Researcher: The target is the hydrogenase maturation factor HypA from Blastopirellula, a protein that helps supply nickel to hydrogenase enzymes. The sequence here may be only one domain of it.
Target sequence: MHERSLAQALLNQIAEIANAHPASKVVVIRISIGLFSGVEPELFRMALETMVPDSPYHDAKIEMGVVEIEAHCPQCDHRFPVKAFSFTCPRCGGQDTSVVQGEDLVLESLVLEEEASCPTTT
The binder is a 70-residue minibinder.
Starting binder: QLPLDPSQYEWRMVLLGYREVSEPYIDAEGRRRREIPLKARTRIVPLNPEDWEKMTAGQKHALLEALRAQ

Folding the sequences together gives this model.
Amino acid sequence: MHERSLAQALLNQIAEIANAHPASKVVVIRISIGLFSGVEPELFRMALETMVPDSPYHDAKIEMGVVEIEAHCPQCDHRFPVKAFSFTCPRCGGQDTSVVQGEDLVLESLVLEEEASCPTTT
Amino acid sequence: QLPLDPSQYEWRMVLLGYREVSEPYIDAEGRRRREIPLKARTRIVPLNPEDWEKMTAGQKHALLEALRAQ
């Protein structure tokens, strides 16, 4: 799986944003990981924990959430949680369902902290 | 006919939205902060983008398992 490559791409994207805000530092990184994204949340967490200490963001808090899989049955117009990758509608037994939540790993947001003004000498 | 050949797909980080920066706020410790919503998503990038949208959830699951095996 490419969790390390995705973690590096995430850090590269963060760097592009941080470079656009040079008077600020990244203090929180908010991520969501969909269970149908093809990314294992714990492997991704481990990859970031290995890589972040050697990055400019070693002091930032990483907030990582897991997004459950939900699907929609067009036959019943029913949205349901997917268990064990069973995409069968629990109401009608239809298998022609589509996933409507949980398909992505998302860099949701960054929190920047503005650098303090020049220290006063008194 | 939908392609299930994993070589026709790859993982890619795609920035989908980078629209607004929040107003600055002062946290409980007096630090001036702001939040930048990014909405950057990882995507499977097929050679034919319509192929992903045509797949059933079961077909998508089989593809994701095949990509993990690589």
How does that starting design sit on the target?

Modeller: Mostly by extending a sheet. Binder strand 3, residues 31 to 36, pairs backbone to backbone with target residues L110, L112 and E114. Strand 4, residues 39 to 43, does the same with L105, L107 and E108. Arginines on both strands face target acids: R31, R32 and R33 reach E113 or E114, while R41 and R43 reach D104. On one side, W11 of strand 1 rests against the target's H2, L6, S37 and G38. On another, helix 2 lays A57, K60, H61 and L64 over a greasy patch built from F36, F85 and F87, and R68 pairs with E40.

Researcher: How far can I trust what follows?

Modeller: As prediction only. Nothing has been measured in a lab; the structures are modelled, and each effect is called from how a structure prediction model scores the interface. Whether any of these designs really binds is unknown.

Researcher: Start with K39S on strand 4 together with H61F on helix 2. Any binding benefit?

Modeller: No predicted benefit, and no harm. K39 pairs with the target's E108 and makes backbone hydrogen bonds to L107 and E108; S39 keeps only a slight touch on L107. F61 covers the same F36, F85 and F87 as H61 does, probably because both side chains are flat and aromatic. The starting design stays the running best.

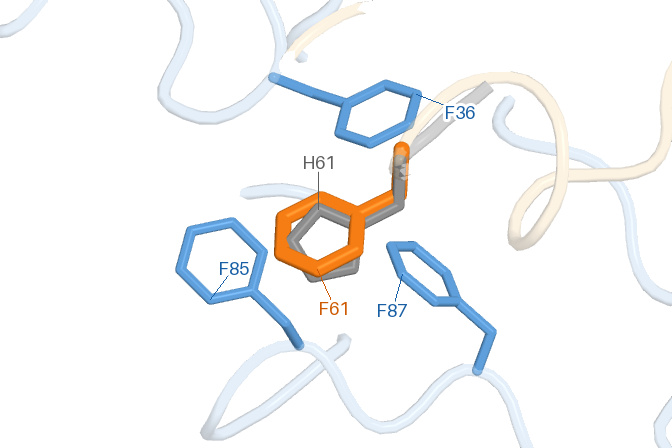
H61F beside the target's F36, F85 and F87, with the old side chain in gray, the new one in orange and the target's residues in blue. Dashes in these pictures mark polar contacts in a single prediction; only those that persist from model to model count as bonds in the text.

Researcher: Next, L15Y on strand 1 with T42Y on strand 4. Does the pair make the binder bind better?

Modeller: Yes, predicted binding goes up. T42 touches L6 and L105, and its side chain hydrogen-bonds to the backbone of L105. Y42 gives up that side-chain bond but keeps the backbone one, and it reaches L10 as well as L6. A larger aromatic plausibly suits those leucines. Y15 has no steady contact, as L15 had little, though the two substitutions aren't separated here. Both carry forward in the new running best.

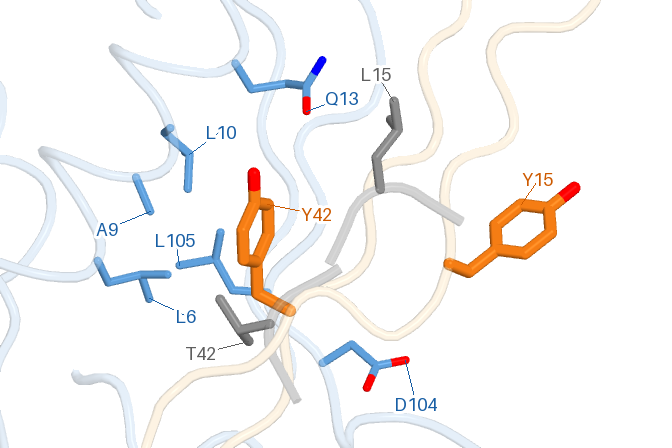
T42Y and L15Y, with the target's L6, A9, L10, Q13, D104 and L105.

Researcher: Now three at once: W11Y on strand 1, and E35R and I36K on strand 3. Upgrade or downgrade?

Modeller: A downgrade, and a large one, by prediction. W11 sits on L6 and V39. E35 pairs with the target's R30 and hydrogen-bonds to S109, and I36 rests on I17, H21 and L112. The variant's modelled pose is too uncertain to read new contacts from. One likely problem is charge, since R35 would put a positive side chain where E35 meets R30, but the three can't be told apart. The running best is unchanged.

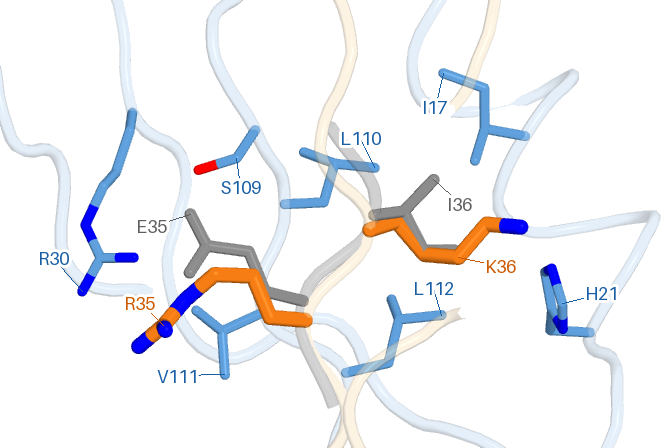
I36K and E35R, with the target's I17, H21, R30, S109, L110, V111 and L112.

Researcher: Is the variant with R31H on strand 3 and L67I on helix 2 going to bind worse?

Modeller: No, about equally well, as predicted. R31 touches E113 and forms a salt bridge with it; H31 keeps the touch and loses the salt bridge. I67 gains contact with H2, where L67 has nothing steady. Perhaps the small gain offsets the lost charge pair. Neither substitution is kept.

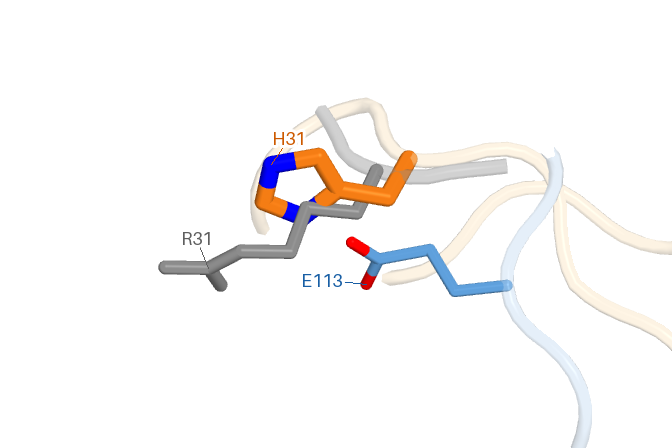
R31H beside the target's E113.

Researcher: Good or bad for binding: M13F on strand 1 with K39N on strand 4?

Modeller: Good, by prediction. The contacts don't explain why. N39 keeps the backbone hydrogen bonds to L107 and E108 but drops the salt bridge K39 makes with E108. M13 only grazes Q13, and F13 settles on nothing steady. Both substitutions join the running best, with the credit undivided.

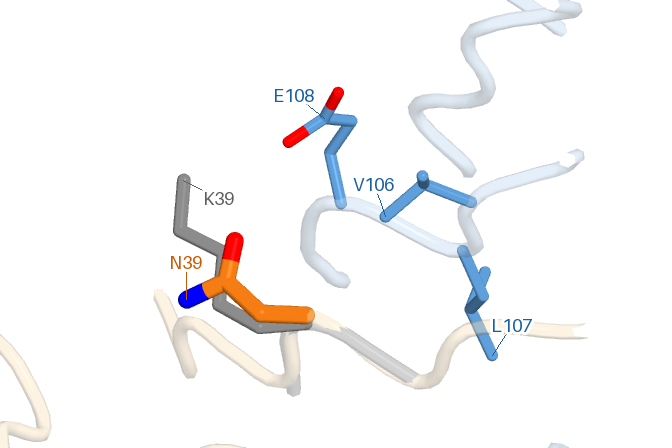
K39N beside the target's V106, L107 and E108.

Researcher: Any binding benefit from L38Q, in the loop before strand 4, plus R68S on helix 2?

Modeller: None; it's a predicted liability. L38 lies against I17, L107, S109 and L110. Q38 holds on to I17 and L107 and keeps the backbone bond to E108, but loses the other two. S68 makes no steady contact, so the salt bridge from R68 to E40 is gone. A polar side chain in a largely greasy spot and a missing charge pair could each contribute. The running best stays.

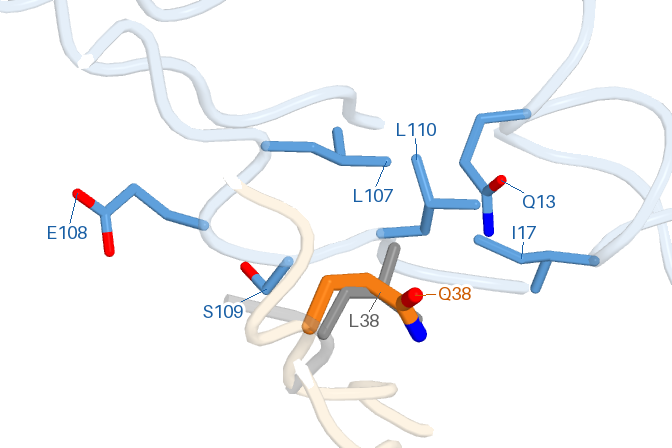
L38Q, with the target's Q13, I17, L107, E108, S109 and L110.

Researcher: Does Y42F on strand 4, with R68M on helix 2, make the binder bind better?

Modeller: No, predicted binding stays about the same. F42 keeps what Y42 has: contact with L6 and the backbone bond to L105. That suggests the ring matters more here than the hydroxyl. M68 trades the salt bridge with E40 for contact with G38. The running best keeps Y42 and R68.

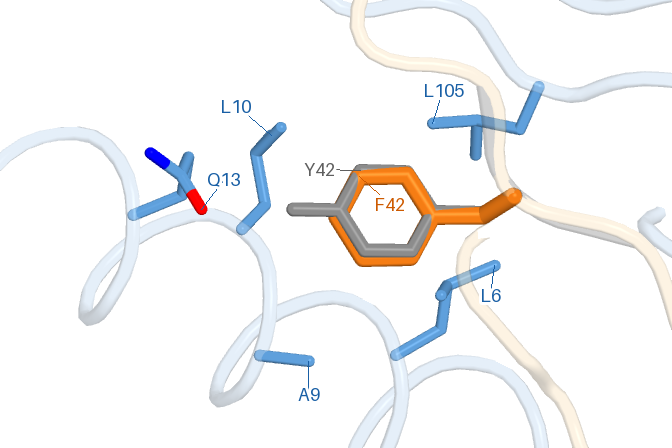
Y42F, with the target's L6, A9, L10, Q13 and L105.

Researcher: Y18R in the loop after strand 1, with P37R at the end of strand 3: upgrade or downgrade?

Modeller: An upgrade, by prediction. Y18 has no steady contact in the running best, whereas R18 hydrogen-bonds to Q13 and forms a salt bridge with E16. Opposite charges meeting there is the likeliest reason. Position 37 only grazes E108 and S109, before and after. Both arginines are carried forward.

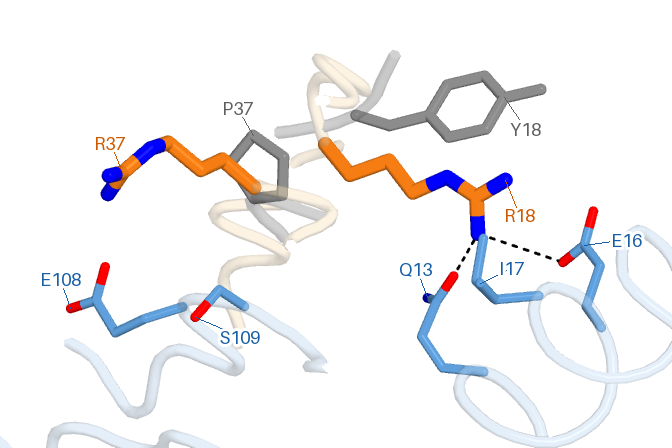
Y18R and P37R, the old binder laid onto the new pose, with the target's Q13, E16, I17, E108 and S109.

Researcher: Is the variant with L38F and A40G, in the loop and on strand 4, going to bind worse?

Modeller: Yes, it's predicted to bind worse. The local contacts don't show why: F38 keeps everything L38 touches and adds S109, and G40 keeps the backbone bond A40 makes to L107. The losses are elsewhere, as F13 leaves S5 and L6 and Y15 loses its hydrogen bond to Q13. The running best still has L38 and A40.

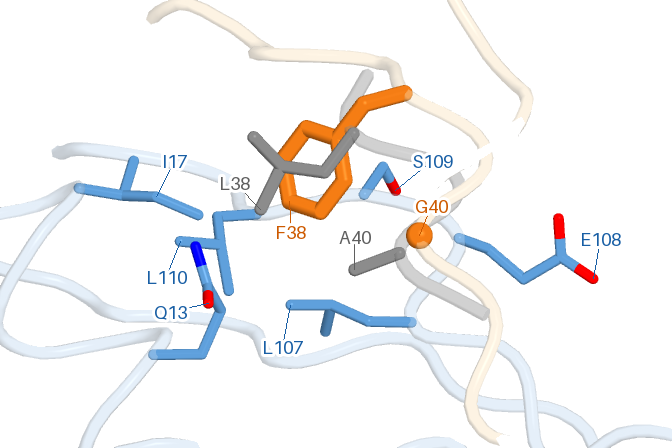
L38F and A40G, with the target's Q13, I17, L107, E108, S109 and L110.

Researcher: Good or bad: A57V alone, on helix 2?

Modeller: Good, by prediction, and as a single substitution it takes the credit itself. A57 touches only F87; V57 touches F36 too. A somewhat larger greasy side chain probably fills more of the space beside those phenylalanines. V57 enters the running best.

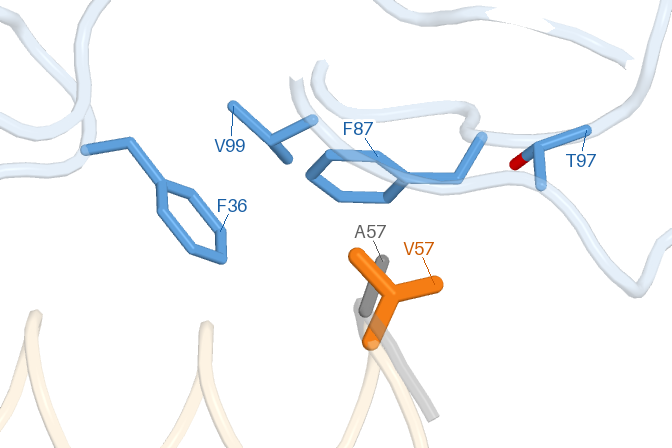
A57V, with the target's F36, F87, T97 and V99.

Researcher: Any benefit from E35R on strand 3 with R68F on helix 2?

Modeller: None; the pair is a predicted liability. E35 has a salt bridge with R30 and a hydrogen bond to S109; R35 loses both and merely grazes L110 and V111. F68 still covers G38, V39 and E40, but can't keep R68's salt bridge with E40. Placing like charge near R30 is a plausible cause, though R68F isn't ruled out. Neither is kept.

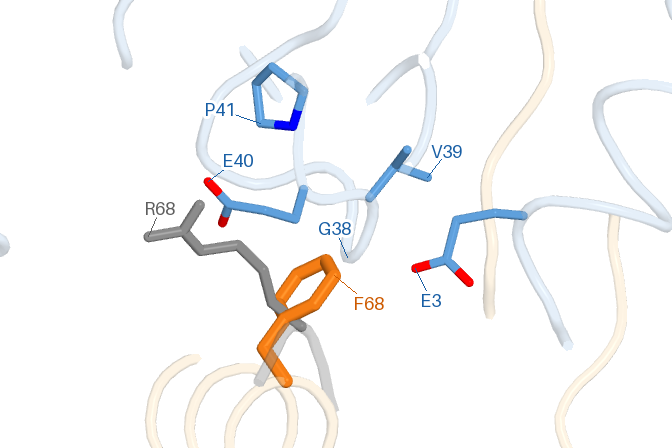
R68F, with the target's E3, G38, V39, E40 and P41.

Researcher: Does R43K alone, on strand 4, make the binder bind better?

Modeller: No, it's predicted to bind worse. R43 pairs with both E103 and D104, while K43 pairs only with E103. The charge is the same, so the lost second partner is the likely reason. R43 stays in the running best.

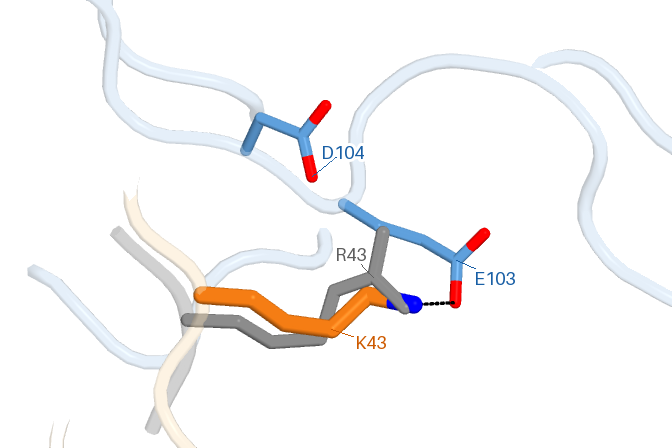
R43K beside the target's E103 and D104.

Researcher: And R43K combined with H61L on helix 2: upgrade or downgrade?

Modeller: A downgrade, and a large one, by prediction. K43 again holds one acid, this time D104. L61 touches F36 and F85 but loses F87. R43K alone is predicted to cost less than this, so H61L appears to add harm, perhaps because leucine lacks the flat ring. The running best stands.

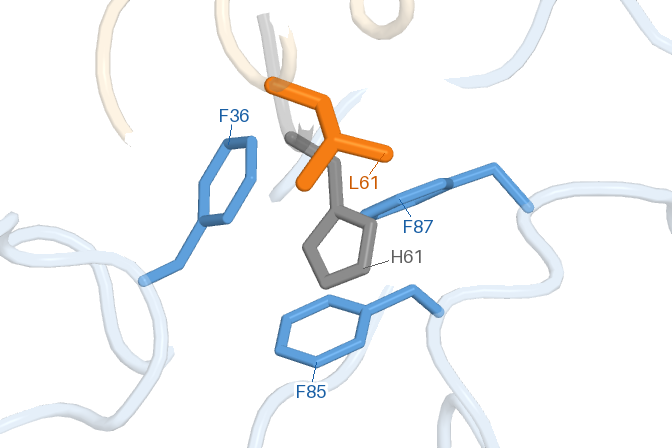
H61L beside the target's F36, F85 and F87.

Researcher: Is the variant with F13T on strand 1, R32Y on strand 3 and E65M on helix 2 going to bind worse?

Modeller: No, better, by prediction. Y32 keeps the backbone bond to E114 and now rests against that residue too. T13 touches only L6, where F13 also reaches H2 and S5, and M65 makes no steady contact where E65 grazes L35. The gain at Y32 may help, but the three aren't separated. All of them carry forward.

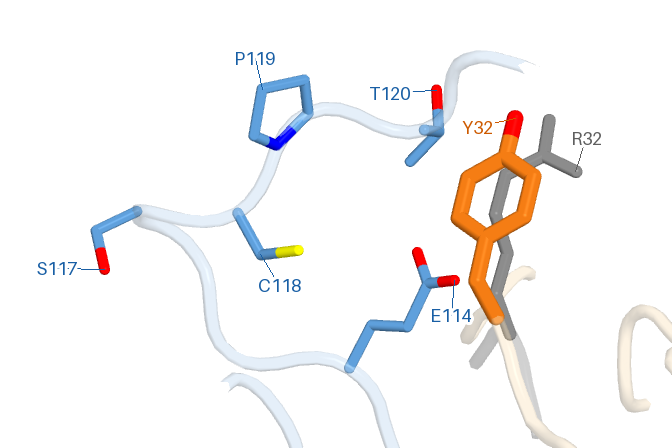
R32Y, with the target's E114, S117, C118, P119 and T120.

Researcher: Good or bad: R18M with E20R, both in the loop after strand 1?

Modeller: Bad, and by a large predicted margin. M18 has no steady contact, so R18's hydrogen bond to Q13 and salt bridge with E16 both vanish. An uncharged side chain can't replace that pairing. E20 only grazes I17 and R20 touches nothing steady, but its share is unknown. The running best keeps R18 and E20.

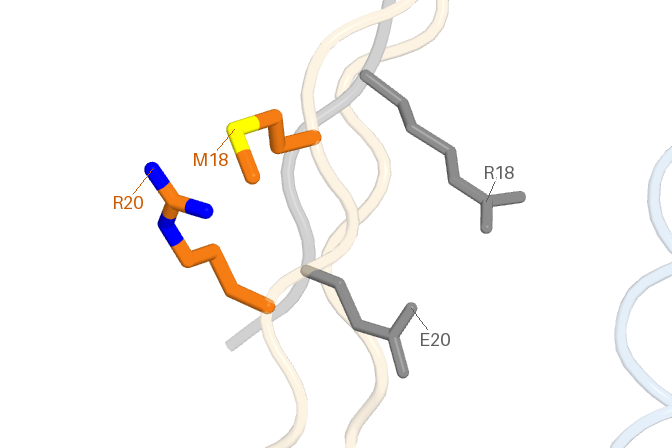
R18M and E20R, the old binder laid onto the new pose, with no target residue close enough to be drawn.

Researcher: Any benefit from L67A with R68M, neighbours on helix 2?

Modeller: None; it's a large predicted liability. L67 grazes H2 and G38, while A67 grazes only M1. M68 still touches G38 and E40 but loses V39 and the salt bridge with E40. Less greasy surface and a missing charge pair may both matter, though the contacts look modest for so large a drop. Neither is kept.

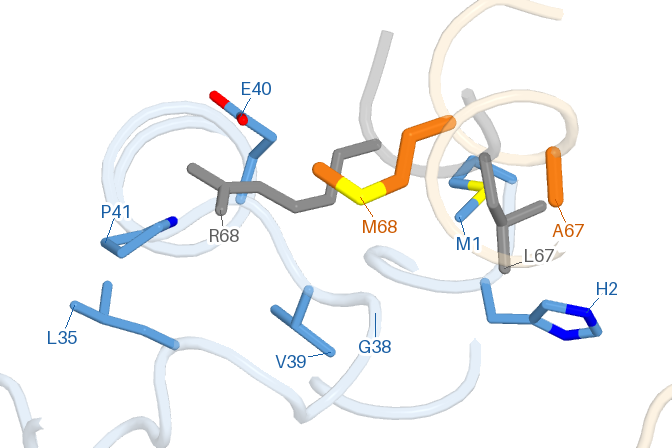
R68M and L67A, with the target's M1, H2, L35, G38, V39, E40 and P41.

Researcher: So which design is the overall best?

Modeller: The variant that brought in F13T, R32Y and E65M, on top of L15Y, T42Y, K39N, Y18R, P37R and A57V. It's predicted to be far better than the starting design.
Final binder: QLPLDPSQYEWRTVYLGRREVSEPYIDAEGRYRREIRLNARYRIVPLNPEDWEKMTVGQKHALLMALRAQ

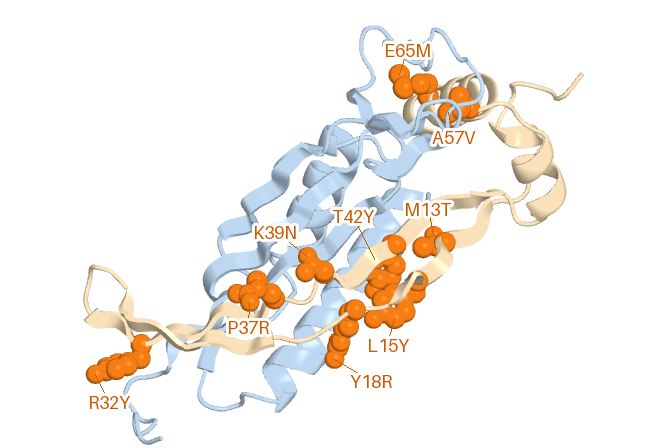
The whole final complex, with the target in pale blue, the binder in pale orange and the side chains that differ from the start as orange spheres.

Researcher: What does this target want from a binder?

Modeller: The predictions favor a sheet-extending binder whose strands 3 and 4 pair with the target from D104 to E114. Around that frame, several positions stand out.

Over the target's F36, F85 and F87, they favor greasy or aromatic side chains. Valine beats alanine at 57, the clearest lesson because it was tested alone. At 61, histidine or phenylalanine seems to serve, and leucine looks worse. At 42, a large aromatic suits L6 and its neighbours, and tyrosine and phenylalanine come out about level.

Charge should match its partner. At 43, arginine is favored over lysine, which loses one of its two acids in both variants. At 18, arginine facing E16 looks valuable: it arrives with a gain and leaves with a large loss, though in company each time. At 35, keep glutamate opposite R30, since both variants with arginine there fall. R68's pairing with E40 is less certain; methionine is tolerated in one variant and part of a large loss in another.

Not every salt bridge counts. Losing the one at 31 or 39 brings no predicted penalty in the variants tried. Position 13 is also forgiving, as methionine, phenylalanine and threonine all appear in successive running bests.

Leave leucine at 38, where both glutamine and phenylalanine come with losses, though never alone. Above all, avoid positive charge beside R30, and avoid trading away a side chain that already pairs with a target acid unless the replacement is tested by itself.